# Binding an exposed strand on a resolvase-like protein

An exposed β-strand poses a double problem: a binder must line up backbone hydrogen bonds along its edge while fitting side chains against the surfaces on either side. Here the strand belongs to a resolvase-like protein from Streptomycetaceae, and the partner is a 78-residue minibinder. All structures and binding outcomes below are computed predictions, and none has been measured.

Target, possibly one domain of the protein: MEYTLNHSSADRTAMYLRCYPYDTSQMATHQKKLLRQARRLGLAEPVLYLDNGVRSFGPRPALEQFLQRSADGVYKVLLVTGLFVFSIHDNEARALAEGIRSFGCEIVELPSPTRFPATGVNGADLH

Starting binder: GLVAEVERTVNGNVLRIRIHLEKDDDGRRYYTAEVLARPVGASEDDARFSVYSSYNEQTDDIEENVRNFIKEIETFYQ

Folding the sequences together gives this model.
């Protein structure tokens, strides 16, 4: 086993938010959602990296700072609302996510809302 | 480059904010900020770091742009 799991609150957690066009209110709302998710998962309070009014194909100064620190091993977890924050093109978003994971940083997305209420399966205890 | 370094108190948090004015490859100006936030009375060693960038609508008045960016940042500590 080539790893040592550290579950202490000292492990650093980050969150990344981006929007275009500029919208501070939306970013504050998303930040609160990610803070709640971090608490539910028992993660340290995430350090915020925000690119407000920034397109995914231009410079992303906060993301670049996160990437530099993550390459140095500072963060074990990155929270995002969804991989679309990295790019509206799925292949580019996936490629960036894999780059982040290659630093040893896990990516946690907000859960997607269920389009339909769950129905029972096999009469099992689906809840 | 660095264009402001200020301290604010918002909702029981002391914020030290360093703001930079930068240019992208297309010559567009944008602002970044590093923020160290701590609860009033806490040690600076307990401060929490954050990074912001903004391509907000900008005037030629750098001081006005900086004031507006500080107000944006404060929203996250309300």
């Amino acid at each position: 086993m080539e790893y040592t799991l550290n579950h202490s609150s000292a492990d650093r957690t980050a969150m990344y938010l981006r929007c275009y066009p500029y919208d501070t209110s939306q970013m504050a709302t998303h930040q609160k959602k990610l803070l709640r998710q971090a608490r539910r998962l028992g993660l340290a309070e995430p350090v915020l990296y925000l690119d407000n009014g920034v397109r995914s194909f231009g410079p992303r100064p906060a993301l670049e700072q996160f990437l530099q620190r993550s390459a140095d091993g500072v963060y074990k977890v990155l929270l995002v609302t969804g991989l679309f924050v990295f790019s509206i093109h799925d292949n580019e978003a996936r490629a960036l996510a894999e780059g982040i994971r290659s630093f040893g940083c896990e990516i946690v997305e907000l859960p997607s809302p269920t389009r339909f209420p769950a129905t029972g399966v096999n009469g099992a205890d689906l809840h | 480059g660095l264009v402001a370094e200020v301290e604010r108190t918002v909702n029981g948090n002391v914020l030290r904010i360093r703001i930079h004015l930068e240019k992208d490859d297309d010559g567009r100006r944008y602002y970044t900020a590093e923020v160290l936030a701590r609860p009033v009375g806490a040690s600076e060693d307990d401060a929490r770091f954050s990074v912001y960038s903004s391509y907000n609508e900008q005037t030629d008045d750098i001081e006005e742009n900086v004031r507006n960016f500080i107000k944006e940042i404060e929203t996250f500590y309300q």

The binder's fourth strand pairs with the target's strand, with the binder's helix alongside. Each variant edits the current lead, the best binder so far, and is compared with it.

## 1. Val51→Leu

Q: Binder Val51, on the pairing strand, makes backbone hydrogen bonds with target Leu48 and Leu50 and rests against Tyr49, Ala62 and Gln65. Val51→Leu would impair recognition. True?

A: True, predicted recognition is badly impaired, and no reliable pose emerges. The longer leucine may fit poorly where valine sat.

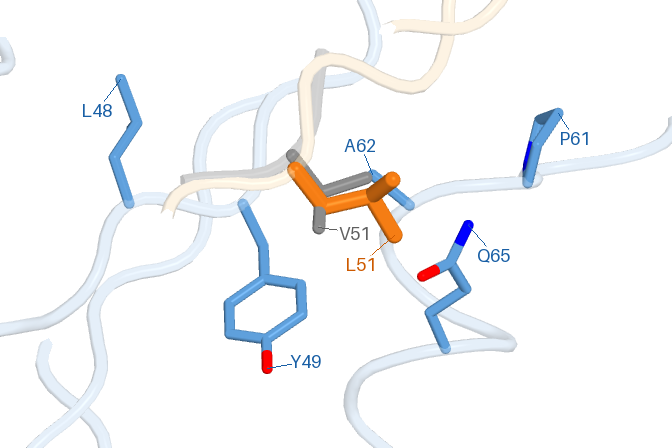
Val51→Leu overlaid on the lead's pose, with the old side chain gray, the new one orange, and target residues including Tyr49, Ala62 and Gln65 blue. In every panel, a dashed line is a polar contact in that particular model; the description keeps to bonds found in a majority of the models.

## 2. Ser54→Val + Phe76→Tyr

Q: Binder Ser54 grazes target Tyr22 and Asn52. Phe76, on the binder's helix, lies in a largely nonpolar target patch of Thr24, Met27, Ala28, Gln31, Leu48 and Leu50. Following Ser54→Val + Phe76→Tyr, how does binding compare?

A: It is predicted to be far worse. Without a dependable pose, there are no contacts to show which edit is responsible.

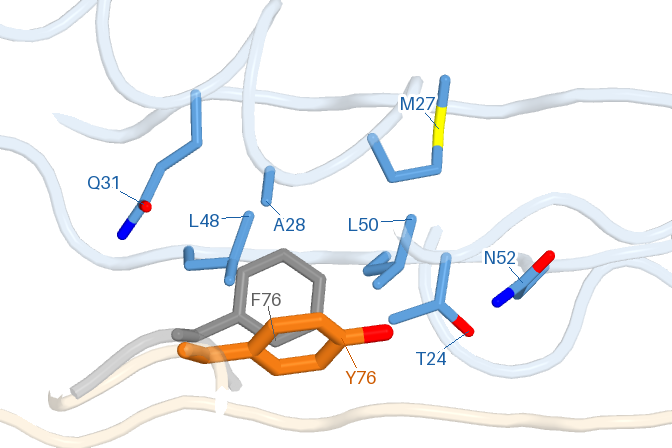
Phe76→Tyr overlaid on the lead's pose, near target Met27, Gln31 and Leu50.

## 3. Phe49→Tyr + Ser53→Gln

Q: On the pairing strand, binder Phe49 touches target Val47. Binder Ser53 pairs with target Leu50 and Asn52, hydrogen-bonds to Asp51 and touches Pro61. Does Phe49→Tyr + Ser53→Gln give a stronger binder or a weaker one?

A: A much weaker one is predicted, with no trustworthy pose. Glutamine may be too long to reproduce serine's close polar contacts, though either edit could be the cause.

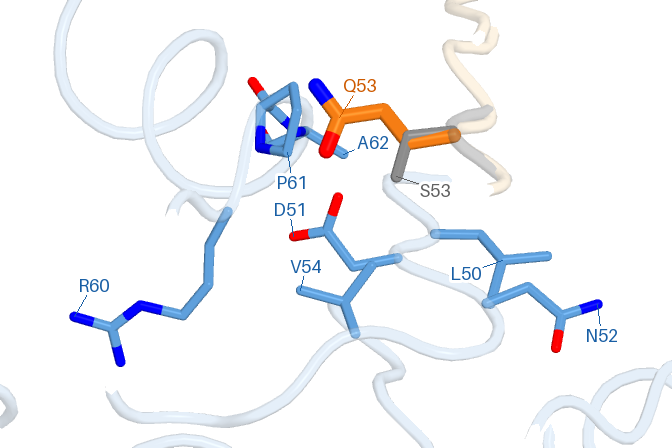
Ser53→Gln overlaid on the lead's pose, near target Leu50, Asp51, Asn52 and Pro61.

## 4. Phe49→Leu

Q: Binder Phe49 leans on target Val47. What does Phe49→Leu do to the strength of the complex?

A: It strengthens the modelled complex, and this variant becomes the current lead. Leu49 only brushes target Val47 and Arg69, while binder Ser50 gains contact with target Leu48. Removing the ring may let the strand settle more comfortably.

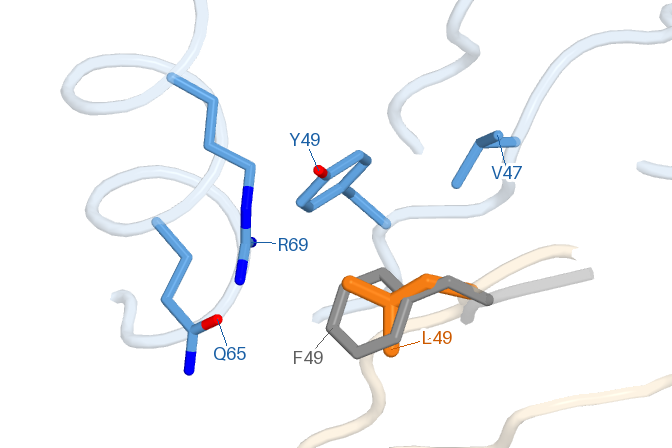
Phe49→Leu beside target Val47, Tyr49, Gln65 and Arg69.

## 5. Asn13→Arg + Phe76→Trp

Q: Asn13, on the binder's second strand, has no lasting target contact, and binder Phe76 occupies the nonpolar patch. Can I order Asn13→Arg + Phe76→Trp without worrying about losing binding?

A: Yes, predicted binding improves greatly, and both edits are carried forward. Arg13 forms a salt bridge with target Glu45, while binder Arg48 moves its bridge from Glu45 to target Asp11. Trp76 covers much the same patch, and its backbone hydrogen-bonds to target Gln31. The added charge pair, the larger ring or both could help.

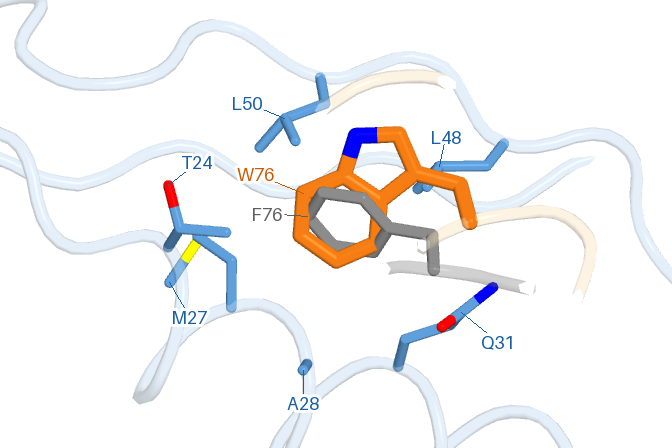
Phe76→Trp among target Thr24, Met27, Ala28, Gln31, Leu48 and Leu50.

## 6. Val51→Met + Trp76→Phe

Q: Binder Val51 now pairs with target Leu50 and touches Pro61, Ala62 and Gln65, while binder Trp76 covers the nonpolar patch. If the current lead acquires Val51→Met + Trp76→Phe, which way would binding move?

A: Upward, by prediction, making this the current lead. The pose shifts: Met51 lies against target Leu48 and Leu50, and binder Tyr52 takes over the surface at target Ala62 and Gln65. Binder Ser50 and Tyr52 gain backbone bonds with target Leu48, and Phe76 keeps the bond to target Gln31. The new strand alignment may explain the gain, but neither edit is tested alone.

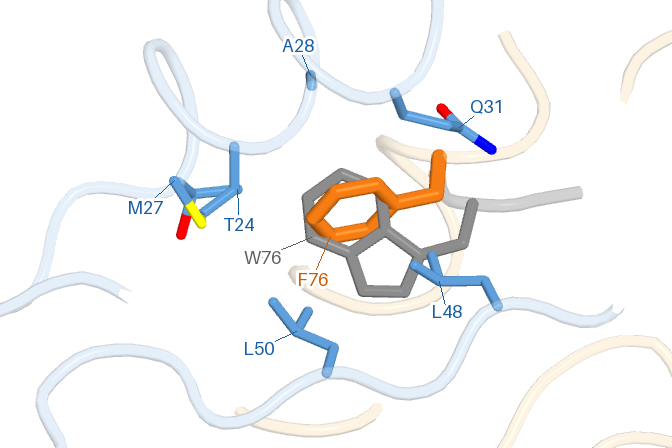
Trp76→Phe against target Met27, Gln31, Leu48 and Leu50.

## 7. Leu49→Met + Tyr55→His

Q: Toward opposite ends of the pairing strand, binder Leu49 touches target Val47 and binder Tyr55 touches target Tyr22. Leu49→Met + Tyr55→His would impair recognition. True?

A: True, computed recognition falls sharply. The binder adopts a different pose, with Met49 skimming target Pro113, Thr114 and Arg115 and His55 finding no stable partner. One or both of the old contacts may help hold the strand in place.

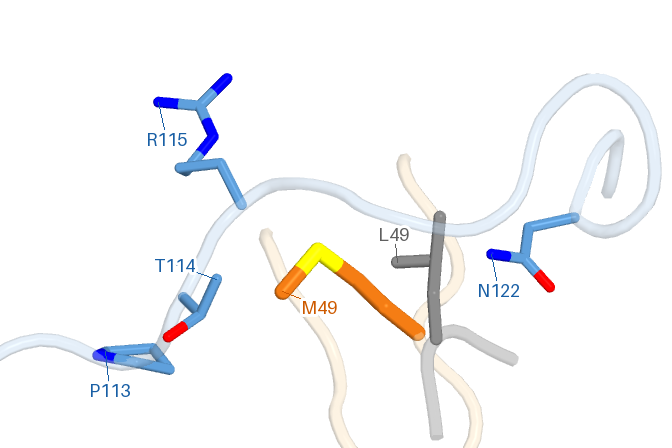
Leu49→Met near target Pro113, Thr114 and Arg115, with the old binder overlaid on the new pose.

## 8. Ser53→Gly

Q: Binder Ser53 now hydrogen-bonds to the backbone of target Leu50. Following Ser53→Gly, how does the variant compare with the current lead?

A: It is predicted to bind comparably, and the lead stays. Gly53 makes only faint contact with target Leu50, suggesting that serine's bond contributes little in this alignment.

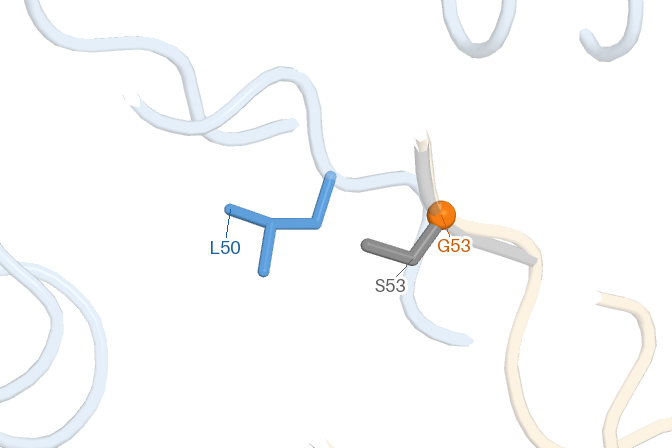
Ser53→Gly beside target Leu50.

## 9. Ser54→Ala + Glu72→Asp

Q: Binder Ser54 now pairs with target Leu50, hydrogen-bonds to Asp51 and touches Pro61. Glu72, on the binder's helix, hydrogen-bonds to target Tyr22 and contacts Thr24. Is the Ser54→Ala + Glu72→Asp variant stronger or weaker?

A: Weaker, by prediction. Asp72 hydrogen-bonds to target Tyr22 and Thr24, but the pose shifts, Ala54 moves to target Tyr22, and binder Ser50 loses its pairing with target Leu48. Losing the serine hydroxyl may let the strand slip, although the shorter acid could contribute.

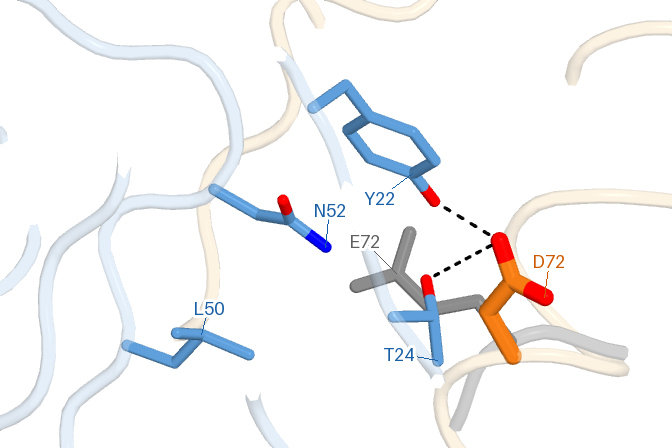
Glu72→Asp near target Tyr22, Thr24, Leu50 and Asn52.

## 10. Ser54→Asp + Phe76→Leu

Q: Binder Ser54 bonds to target Asp51, and binder Phe76 spans the nonpolar patch. What does Ser54→Asp + Phe76→Leu do to the complex?

A: It weakens the predicted complex severely, leaving no credible pose. Asp54 may repel target Asp51, and leucine may cover the patch less fully than a ring. The two effects cannot be separated here.

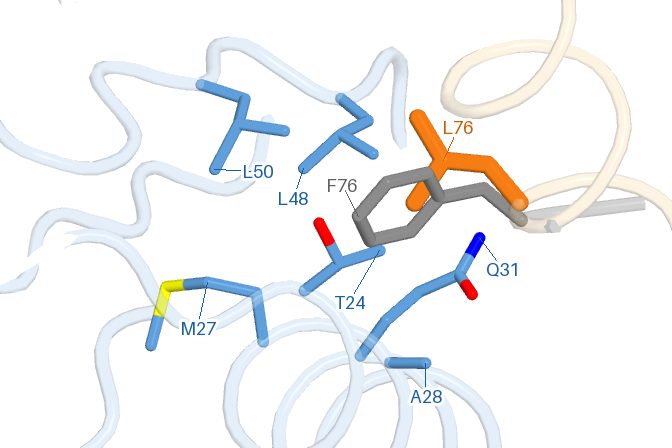
Phe76→Leu overlaid on the lead's pose, near target Met27, Leu48 and Leu50.

## 11. Tyr30→Trp

Q: Tyr30, on the binder's third strand, rests on target Pro61. Can I order Tyr30→Trp without worrying about losing binding?

A: Yes, binding is expected to hold steady, though the lead keeps tyrosine. Trp30 meets the same proline, which apparently offers a larger ring nothing extra.

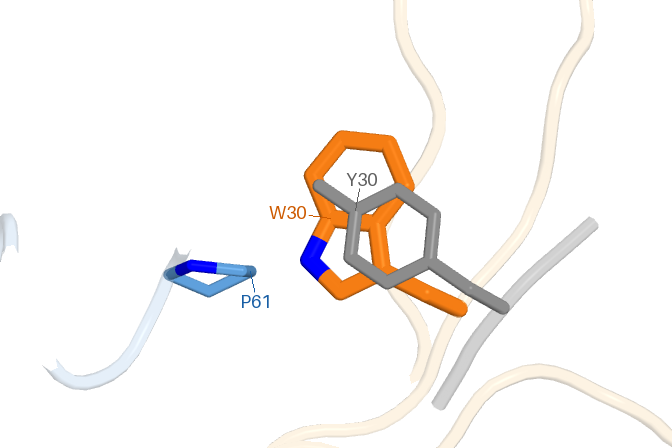
Tyr30→Trp beside target Pro61.

## 12. Leu49→Ile + Thr75→Lys

Q: Binder Leu49 contacts target Val47, and Thr75 on the binder's helix contacts target Thr24. With Leu49→Ile + Thr75→Lys, which way would binding move?

A: Probably nowhere: the prediction stays flat, and neither edit is kept. Both new residues retain the old partners, suggesting some freedom of side-chain shape at these positions.

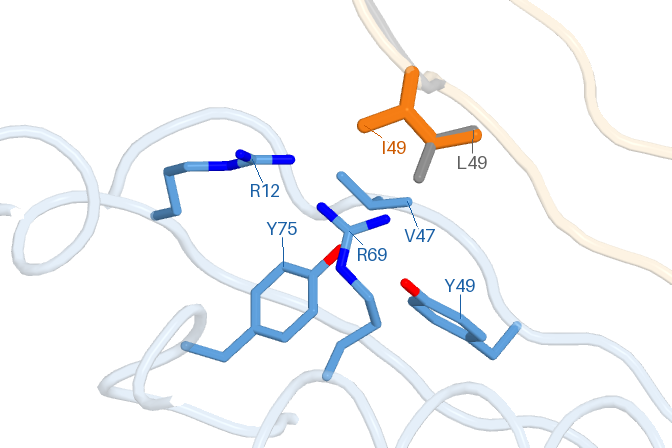
Leu49→Ile near target Val47, Tyr49 and Arg69.

## 13. Glu72→Asp + Phe76→Asn

Q: Binder Glu72 contacts target Tyr22 and Thr24, while binder Phe76 fills the neighboring patch. Glu72→Asp + Phe76→Asn would impair recognition. True?

A: True, modelled recognition declines. Asp72 hydrogen-bonds to both target residues. Asn76 keeps the backbone bond to target Gln31 but packs against only Leu50. Lost nonpolar coverage is a plausible cause, though Asp72 may share the blame.

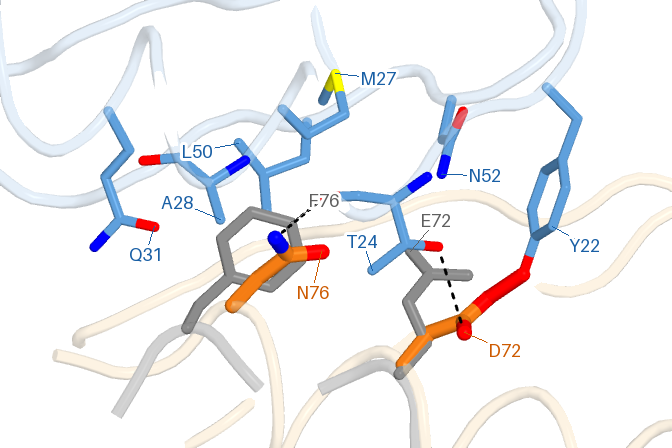
Glu72→Asp + Phe76→Asn near target Tyr22, Thr24, Gln31 and Leu50.

## 14. Tyr52→Phe

Q: Binder Tyr52 pairs with target Leu48 and Leu50 and lies against Tyr49, Ala62 and Gln65. Following Tyr52→Phe, how does binding compare with the current lead's?

A: It is computed to be far worse. The pose shifts, Phe52 moves onto target Leu48 and Leu50, and binder Ser50 loses its backbone pairing. Without its hydroxyl, the ring may prefer the greasier leucine surface, pulling the strand out of alignment.

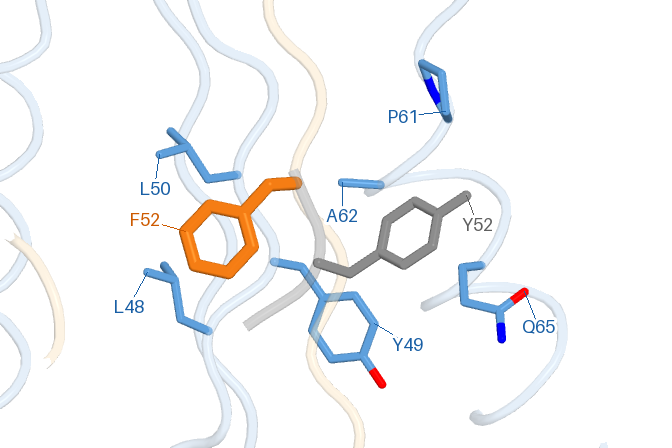
Tyr52→Phe with target Leu48, Tyr49, Leu50, Ala62 and Gln65.

## 15. Phe76→Tyr

Q: Binder Phe76 covers the nonpolar patch and bonds through its backbone to target Gln31. Does Phe76→Tyr make a stronger binder or a weaker one?

A: Neither: predicted binding is equivalent, and the lead stays. Tyr76 keeps the same contacts, and binder Glu72 adds a hydrogen bond to target Asn52. This casts suspicion on Ser54→Val in variant 2, although that variant came from a different lead.

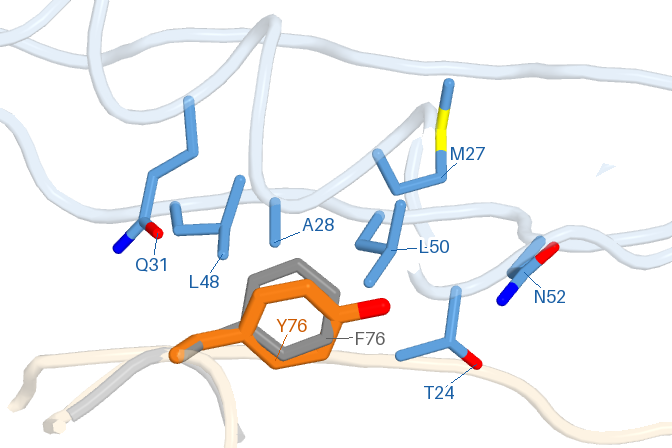
Phe76→Tyr among target Met27, Gln31, Leu50 and Asn52.

## 16. Met51→Leu + Ser54→Thr

Q: Binder Met51 lies on target Leu48 and Leu50, and binder Ser54 engages target Leu50, Asp51 and Pro61. What does Met51→Leu + Ser54→Thr do to the strength of the complex?

A: It greatly weakens the modelled complex. Leu51 faces target Tyr49, Ala62 and Gln65, while Thr54 scarcely reaches target Tyr22 and Asn52. The strand has slid back toward its starting alignment, which may explain the loss, though either edit could drive it.

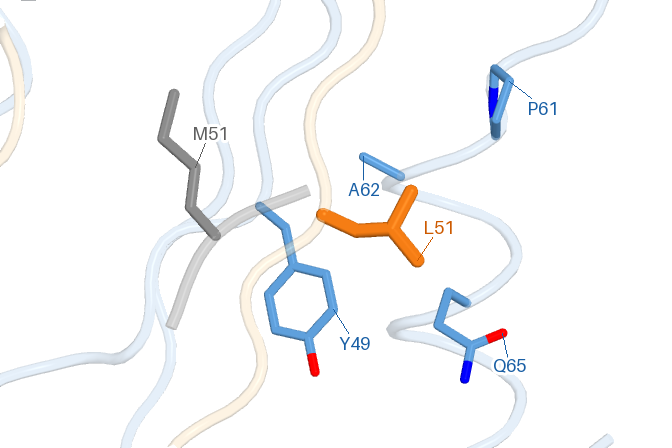
Met51→Leu near target Tyr49, Pro61, Ala62 and Gln65, with the old binder overlaid on the new pose.

## The best design

Variant 6 is the best overall and is predicted to bind far better than the start. It carries Asn13→Arg + Phe49→Leu + Val51→Met, with position 76 back at phenylalanine.

Final binder: GLVAEVERTVNGRVLRIRIHLEKDDDGRRYYTAEVLARPVGASEDDARLSMYSSYNEQTDDIEENVRNFIKEIETFYQ

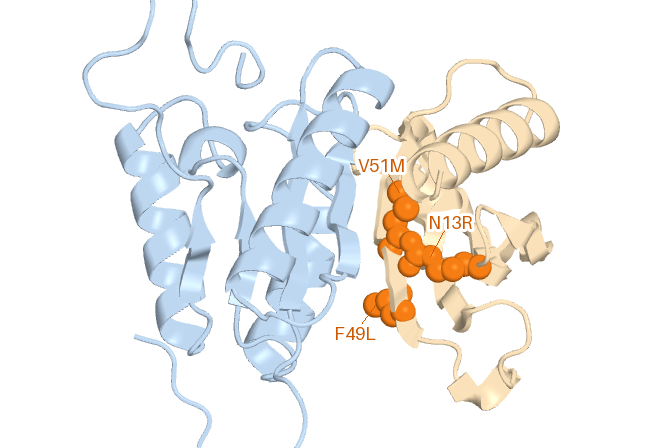
The final complex, with the target pale blue, the binder pale orange, and side chains that differ from the start as orange spheres.

## What this target wants

The predictions favor a binder strand whose positions 50, 52 and 54 pair with the backbone of target Leu48 and Leu50. In that alignment, nonpolar binder Met51 covers those leucines, Tyr52 lies against target Tyr49, Ala62 and Gln65, and the small, polar Ser54 bonds to target Asp51.

On the binder's helix, they favor an aromatic ring at 76, with phenylalanine and tyrosine equally suitable, and Glu72 beside target Tyr22. The best design also places an aliphatic residue at 49 near target Val47 and an arginine at 13 near target Glu45. Binder positions 30 and 75 tolerate the edits tried, and 53 accepts glycine.

The predictions argue against leucine at binder position 51 and against removing the Tyr52 hydroxyl. Variants that replace Ser54 or Tyr55, shorten Glu72 or remove the ring at 76 also fare worse, though always with a second edit present. Even a conservative edit on the pairing strand can change the modelled alignment, so check the backbone pairing after each one.